Mutations in a nanobody directed at a Clostridium helix-turn-helix protein

The target was a helix-turn-helix domain-containing protein from Clostridium.

Target sequence: MSKVLFLRRGYAIPQELVADKLGISRKTLRKKEKGEGDFTKSEMIAYTDILKNYDPELTVDEIFFN

Starting nanobody, numbered sequentially rather than by an antibody scheme: QVQLVESGGGPVEAGGSLRLSCAASGRTDSNYAFAWFRQAPGKEREFLSVLLWDDGTTSIADSVKGRFTMSRDPAKITVYLQMNGLKPEDTAVYYCAAANRRLIQFFWRASSYIDWGQGTQVTVSS

Predicted starting complex, target first:
């Protein structure tokens, strides 16, 4: 279970909100959240910005590379 | 509030396994998160794992990934920590903690959790 998927579910953030912000489809987001594809650097930054609304101390490294 | 009672601790030889249980009672709903922490003598509490009650989604600390797993039994309103390959450095008091996730800002920080068990001692001998 990826940390980013845990956090999205933990904060109850809708998939469509994240997919829209990242500029990808919900299907693509589901695949990447399961580890079936890599997030781009810009996608990681955008996802982290969403999560920072809940925990301002989160970083890209902590979410995606830990 | 939720009342939490840990059990399953005790002495164990290095390389051995234990399963800790945390039975929850009182007011719970699908929005609860449950976590395991431990505290070794002279150290701060260390995050180990967290579980979202509604679907059983978990995250586990890198330091114990591959050895520890967290799970639940919805019928018993109980969460578990399965600990394999135990080492002397795993010696600690193990705590179960809980909070409604709408109140949690930092899932891996002890300060985010409202309800705590009294802890169960795990002692790993060499």
């Amino acid at each position: 279970m990826s940390k980013v998927l845990f956090l999205r579910r933990g904060y109850a953030i809708p998939q469509e909100l994240v997919a829209d912000k990242l500029g990808i489809s919900r299907k693509t987001l589901r695949k990447k959240e399961k580890g079936e594809g890599d997030f781009t650097k810009s996608e990681m930054i955008a996802y982290t910005d969403i999560l920072k609304n809940y925990d301002p101390e989160l970083t890209v490294d902590e979410i995606f590379f830990n | 509030q939720v009342q939490l009672v840990e059990s399953g601790g005790g002495p164990v030889e290095a390389g051995g396994s234990l399963r800790l249980s945390c039975a929850a009672s009182g007011r719970t709903d699908s929005n609860y998160a449950f976590a395991w922490f431990r505290q070794a003598p002279g150290k701060e509490r260390e995050f180990l794992s967290v579980l979202l009650w509604d679907d059983g989604t978990t995250s586990i600390a890198d330091s114990v990934k591959g050895r520890f797993t967290m799970s639940r039994d919805p019928a018993k309103i109980t969460v578990y920590l399965q600990m394999n390959g135990l080492k002397p450095e795993d010696t600690a008091v193990y705590y179960c903690a809980a909070a409604n996730r709408r109140l949690i800002q930092f899932f891996w920080r002890a300060s985010s959790y409202i309800d705590w068990g009294q802890g169960t001692q795990v002692t790993v001998s060499s």

All structures and binding effects described here were predicted by computation, and none was measured.

1. The first design changed binder phenylalanine 107 to isoleucine, in CDR3, which reduced predicted binding relative to the starting nanobody. Phe107 had packed against target Phe6, Gly10 and Tyr11, whereas the isoleucine variant could not be placed reliably. A flat ring probably suited the surface over a glycine, between two aromatic residues, better than a branched chain did. The starting nanobody remained the parent, the best design so far and the basis for the next.

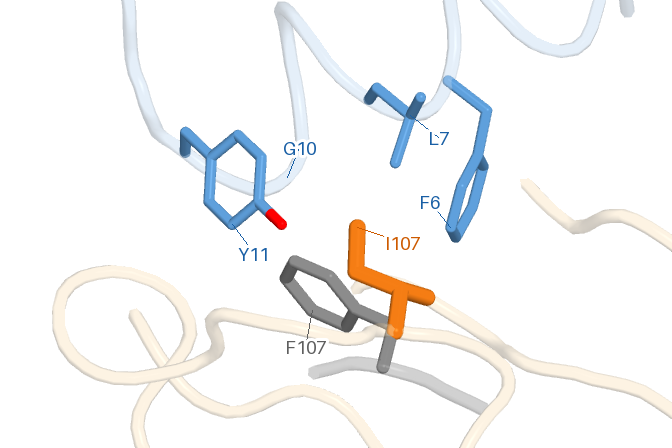
Phenylalanine 107 (gray) to isoleucine (orange), with target Phe6, Leu7, Gly10 and Tyr11 in blue. Only one of the repeated predictions is pictured each time, with dashes for its possible hydrogen bonds; a bond that most other predictions lack is treated as absent in the text.

2. For the binder carrying threonine 57 to serine, in CDR2, the computed association was on par with that of the parent. Serine kept the hydrogen bond to target Arg9 and the contact with Met1, but lost threonine's packing against Phe6 and Arg9. The methyl group that distinguishes the two side chains apparently contributed little. The mutation was not kept.

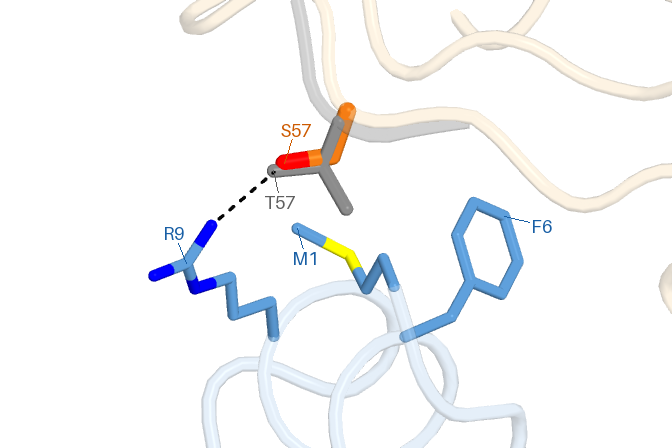
Threonine 57 to serine, beside target Met1, Phe6 and Arg9.

3. Following mutation of tryptophan 108 to phenylalanine, in CDR3, the nanobody was predicted to bind more strongly. Both rings lay against target Lys3 and Leu7, but phenylalanine exchanged a contact with Leu58 for one with Phe6. The smaller ring may have seated more closely against this helix near the target's N terminus. This design became the parent.

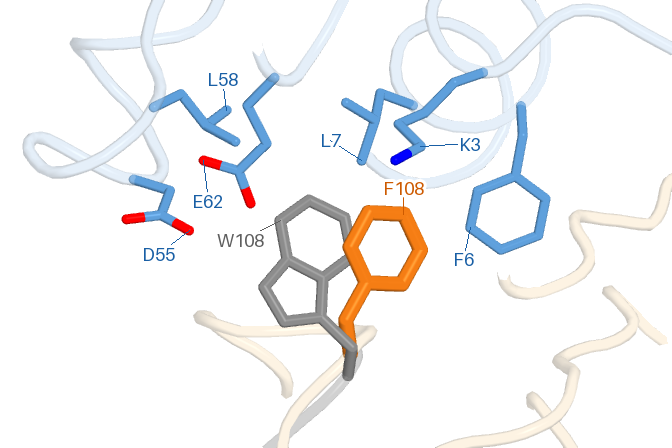
Tryptophan 108 to phenylalanine, with target residues including Lys3, Phe6, Leu7 and Leu58.

4. Carrying leucine 52 to phenylalanine, in CDR2, the binder formed a far weaker modelled interaction than the parent did. Leu52 had rested on target Phe6, Arg9 and Gly10, and no dependable arrangement emerged for its replacement. The likely difficulty was steric, since a rigid ring needs room that a site fitted to leucine may lack. Leucine was retained.

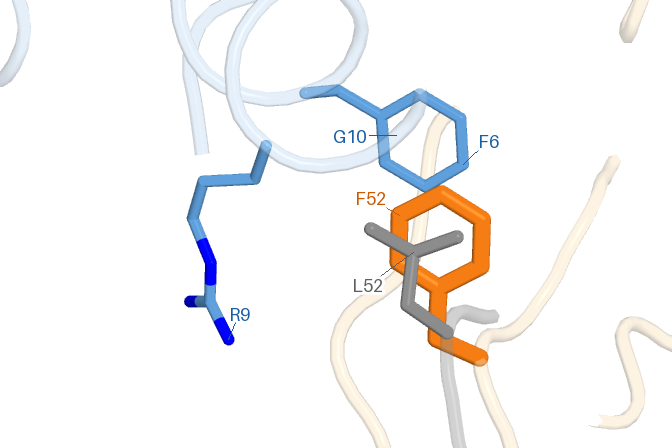
Leucine 52 to phenylalanine, beside target Phe6, Arg9 and Gly10.

5. The variant with arginine 101 to glycine, in CDR3, was predicted to bind worse and was set aside. In the parent, Arg101 only grazed target Arg9 and Gly10, so lost contacts hardly explained the result. The glycine variant had no well-defined placement, perhaps because removing the side chain altogether made the loop more flexible.

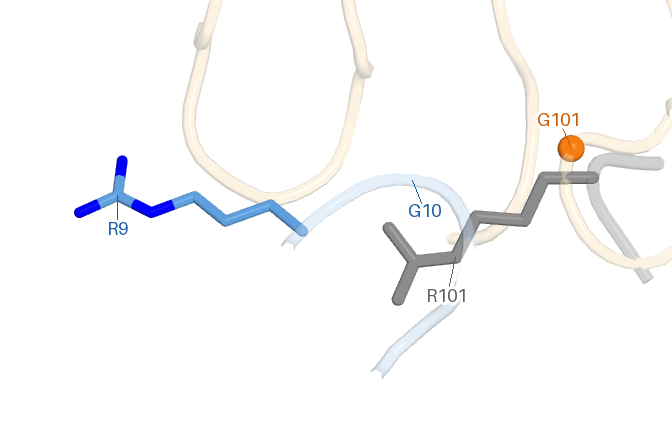
Arginine 101 to glycine, near target Arg9 and Gly10.

6. The expected effect of serine 59 to tryptophan, in CDR2, together with isoleucine 114 to valine, in CDR3, was much stronger binding. Ser59 had touched only target Phe6, while tryptophan spread across Ser2, Lys3 and Phe6. Neither residue at binder position 114 made a lasting target contact.

Elsewhere, binder Arg101 gained a hydrogen bond to the backbone of target Gly10, binder Gln105 came against target Asp55, and binder Phe106 shifted from that aspartate to target Leu58. Target Arg9 lost its salt bridge with the binder's own Asp55 and its packing with binder Thr57. The broad indole surface was a plausible source of the gain, but neither mutation was tested alone. Both passed into the new parent.

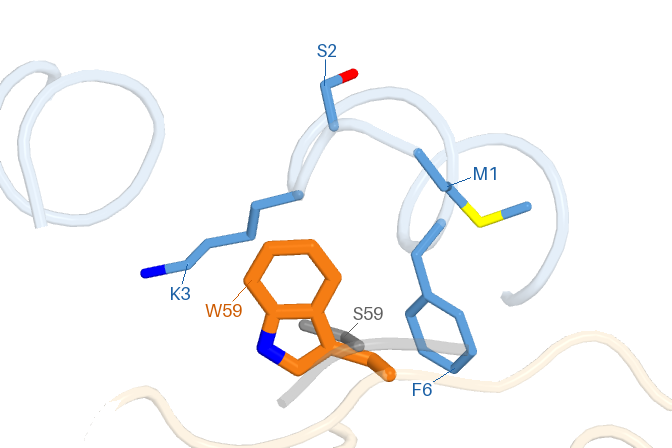
Serine 59 to tryptophan, with target Met1, Ser2, Lys3 and Phe6.

7. Changing phenylalanine 106 to asparagine, in CDR3, improved predicted binding relative to the parent. The ring had packed against target Leu7 and Leu58, whereas asparagine merely brushed target Asp55. Binder Thr57 regained its packing with target Arg9, and binder Arg109 lost a salt bridge to target Asp55. These contacts did not readily account for the improvement. The mutation was carried forward.

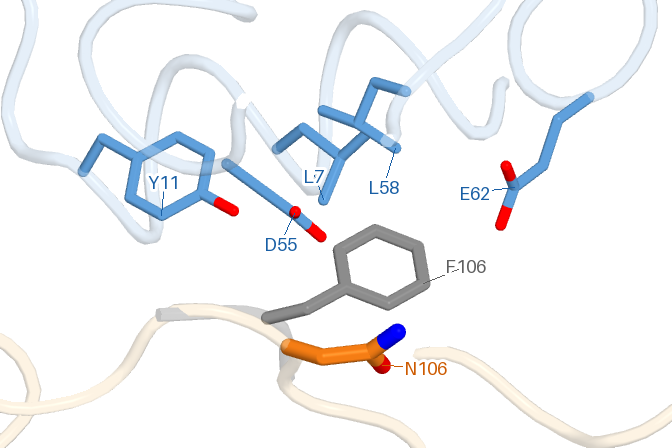
Phenylalanine 106 to asparagine, with target residues including Leu7, Asp55 and Leu58.

8. For the binder carrying phenylalanine 107 to glycine, the computed association was strongly disfavored, and the parent stood. The mutation removed the ring that had covered target Phe6, Gly10 and Tyr11, and left the binding geometry uncertain. Taken with the earlier isoleucine design, this suggested that the patch needed both hydrophobic bulk and a flat, aromatic shape.

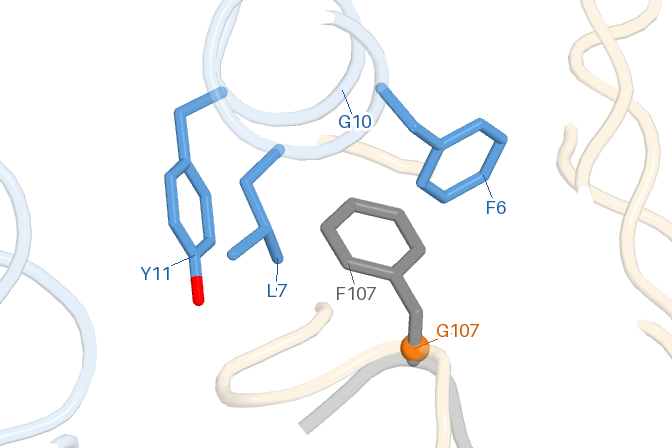
Phenylalanine 107 to glycine, beside target Phe6, Leu7, Gly10 and Tyr11.

9. Following threonine 57 to tyrosine, in CDR2, and glutamine 105 to histidine, in CDR3, the nanobody was predicted to bind more weakly. Tyrosine kept the packing against target Met1, Phe6 and Arg9 and added Leu5, but gave up the hydrogen bond to Arg9. Histidine preserved the bond from its own backbone to target Tyr11, and traded packing against target Asp55 for a hydrogen bond to the backbone of target Tyr54. The lost bond to Arg9 may have mattered, although the two mutations could not be judged separately. Neither was kept.

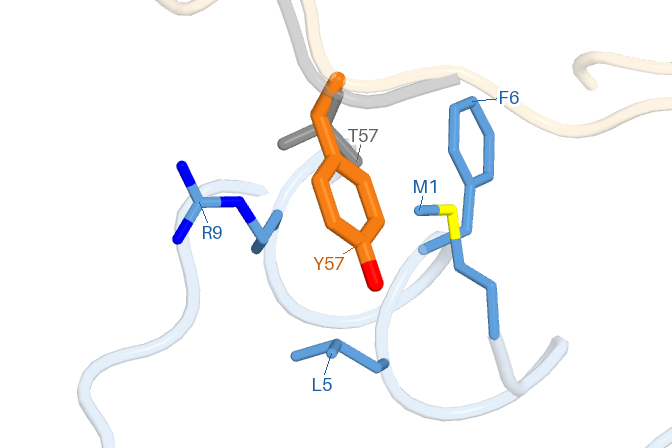
Threonine 57 to tyrosine, with target Met1, Leu5, Phe6 and Arg9.

10. Carrying phenylalanine 108 to tyrosine, the binder formed a weaker modelled interaction than the parent did. Phe108 had contacted target Lys3, Phe6 and Leu7, but tyrosine held only Lys3. A hydroxyl group is costly to bury without a hydrogen-bonding partner, and it may have drawn the ring away from the two hydrophobic residues. Phenylalanine stayed.

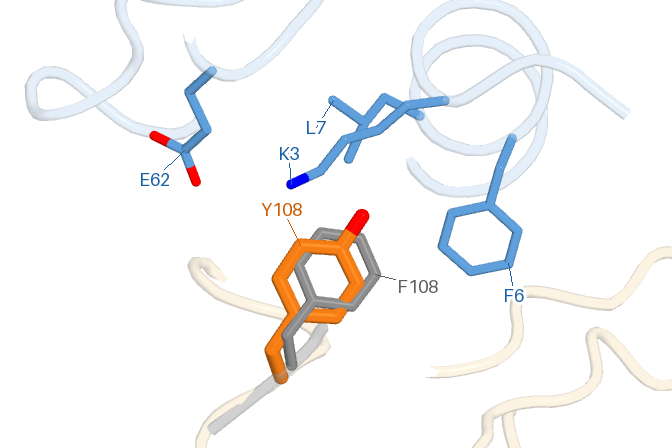
Phenylalanine 108 to tyrosine, with target Lys3, Phe6, Leu7 and Glu62.

11. The variant combining arginine 101 to tyrosine with arginine 109 to lysine, both in CDR3, was predicted to bind far worse. Arg101 had made only glancing contact with target Arg9, Gly10 and Ala12, and the tyrosine formed a hydrogen bond to Arg9 through its backbone. Meanwhile, binder Thr57 lost its own hydrogen bond to Arg9, and Lys109 failed to maintain the salt bridge with target Glu57. This design alone could not assign the loss to either mutation, and both were discarded.

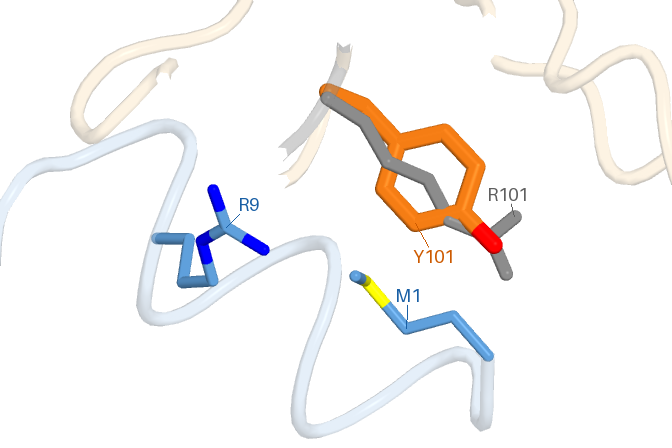
Arginine 101 to tyrosine, with the old binder laid onto the new pose near target Met1 and Arg9.

12. The expected effect of arginine 109 to lysine alone was neither stronger nor weaker binding. The salt bridge with target Glu57 dwindled to a marginal contact, so that ion pair seemed to contribute little, as is common where charges remain exposed to water. By inference, the preceding loss arose from binder Tyr101 or from its combination with the lysine. The parent kept Arg109.

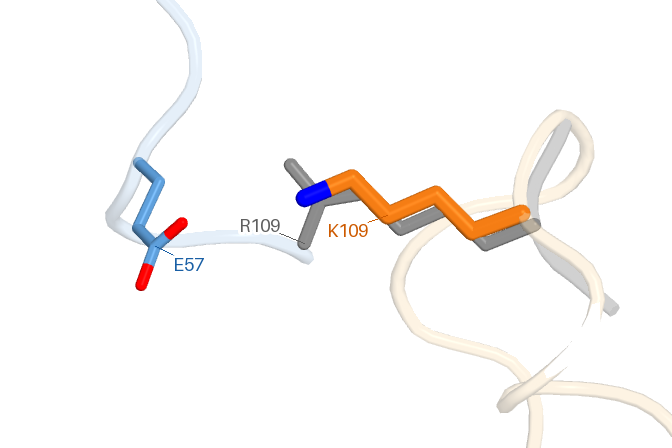
Arginine 109 to lysine, near target Glu57.

13. Changing phenylalanine 108 to threonine reduced predicted binding relative to the parent. The packing against target Lys3, Phe6 and Leu7 disappeared, and no persistent contact replaced it. Threonine was probably too short and too polar to serve a surface that phenylalanine had also fitted better than either tryptophan or tyrosine. The mutation was dropped.

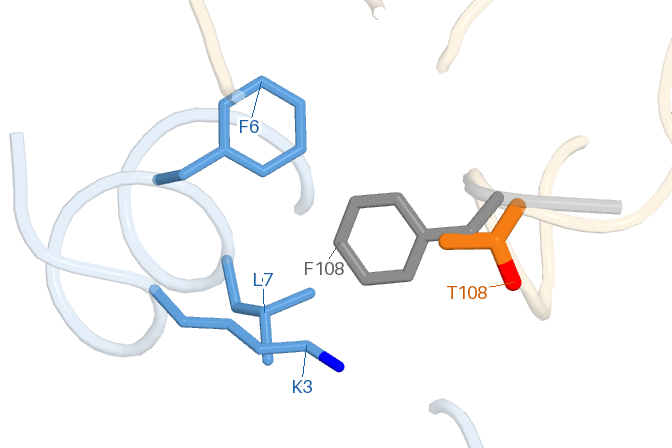
Phenylalanine 108 to threonine, beside target Lys3, Phe6 and Leu7.

14. For the binder carrying tryptophan 59 to aspartate, the computed association was disfavored relative to the parent. Aspartate still touched target Lys3 and Phe6 and formed a salt bridge with the lysine, but it no longer reached Ser2. The new charge pair apparently did not repay the loss of the indole surface and the cost of stripping water from a carboxylate. Trp59 was retained.

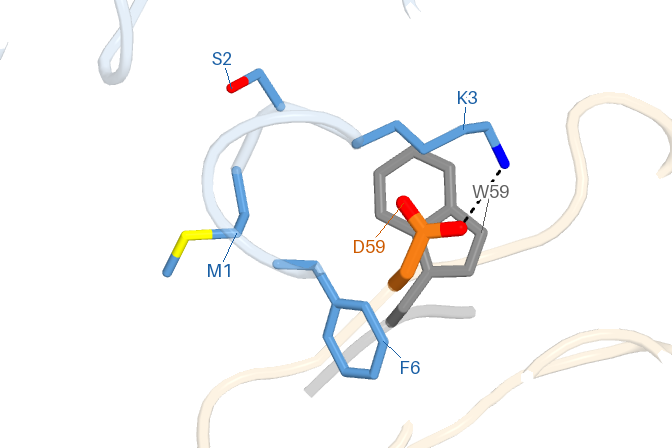
Tryptophan 59 to aspartate, with target Met1, Ser2, Lys3 and Phe6.

15. Following arginine 101 to threonine, the nanobody was predicted to bind about as strongly as before, and the parent was unchanged. Faint contacts with target Arg9, Gly10 and Ala12 narrowed to a faint contact with Gly10. The position thus seemed to need neither arginine's charge nor its length. Threonine may have avoided both the flexibility of glycine and the rigid bulk of tyrosine.

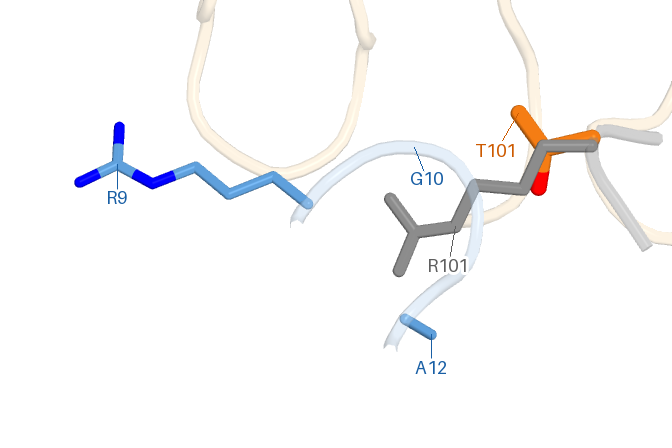
Arginine 101 to threonine, near target Arg9, Gly10 and Ala12.

16. Carrying valine 50 to tyrosine, in CDR2, the binder formed a far weaker modelled interaction than the parent did. Val50 had sat against target Phe6, and the tyrosine variant could not be positioned with any certainty. Several other binder side chains already surrounded Phe6, probably leaving no room for another large ring. Valine was kept.

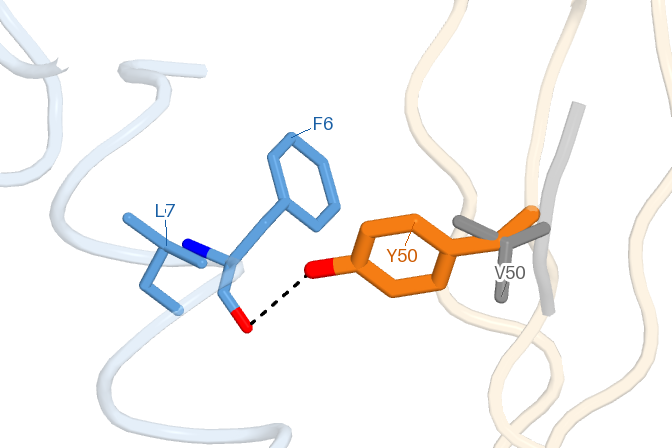
Valine 50 to tyrosine, beside target Phe6 and Leu7.

The best design overall was the seventh, which carried serine 59 to tryptophan, phenylalanine 106 to asparagine, tryptophan 108 to phenylalanine and isoleucine 114 to valine. It was predicted to bind far better than the starting nanobody, and its interface was modelled with confidence.

Final sequence: QVQLVESGGGPVEAGGSLRLSCAASGRTDSNYAFAWFRQAPGKEREFLSVLLWDDGTTWIADSVKGRFTMSRDPAKITVYLQMNGLKPEDTAVYYCAAANRRLIQNFFRASSYVDWGQGTQVTVSS

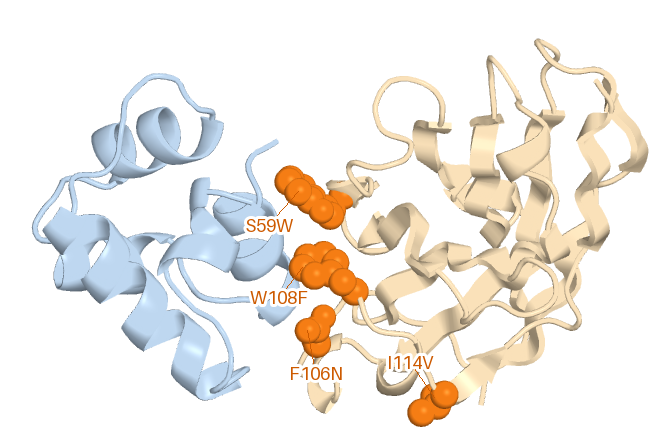
The final complex, with the target in pale blue, the binder in pale orange and the side chains that differ from the start as orange spheres.

The predictions favored a closely fitted hydrophobic surface around target Phe6 and its helical neighbors Lys3, Leu7, Gly10 and Tyr11. On the binder, this meant aliphatic Val50 and Leu52, phenylalanine at both 107 and 108, and a broad tryptophan at 59. Among polar contacts, they favored keeping a small hydroxyl residue at binder position 57, threonine or serine, bonded to target Arg9. The backbone of binder Gln105 also bonded to target Tyr11, though its side chain was never varied alone. Asparagine was preferred to phenylalanine at binder position 106, while 101 tolerated threonine and 109 tolerated lysine.

The binder changes that the predictions disfavored were aromatic rings at 50 or 52, loss of the ring at 107, a larger or more polar residue at 108, aspartate at 59, and glycine or probably tyrosine at 101. Tyrosine at 57 paired with histidine at 105 was also disfavored. Overall, predicted binding appeared to depend more on the fit of nonpolar side chains against the target helix than on salt bridges.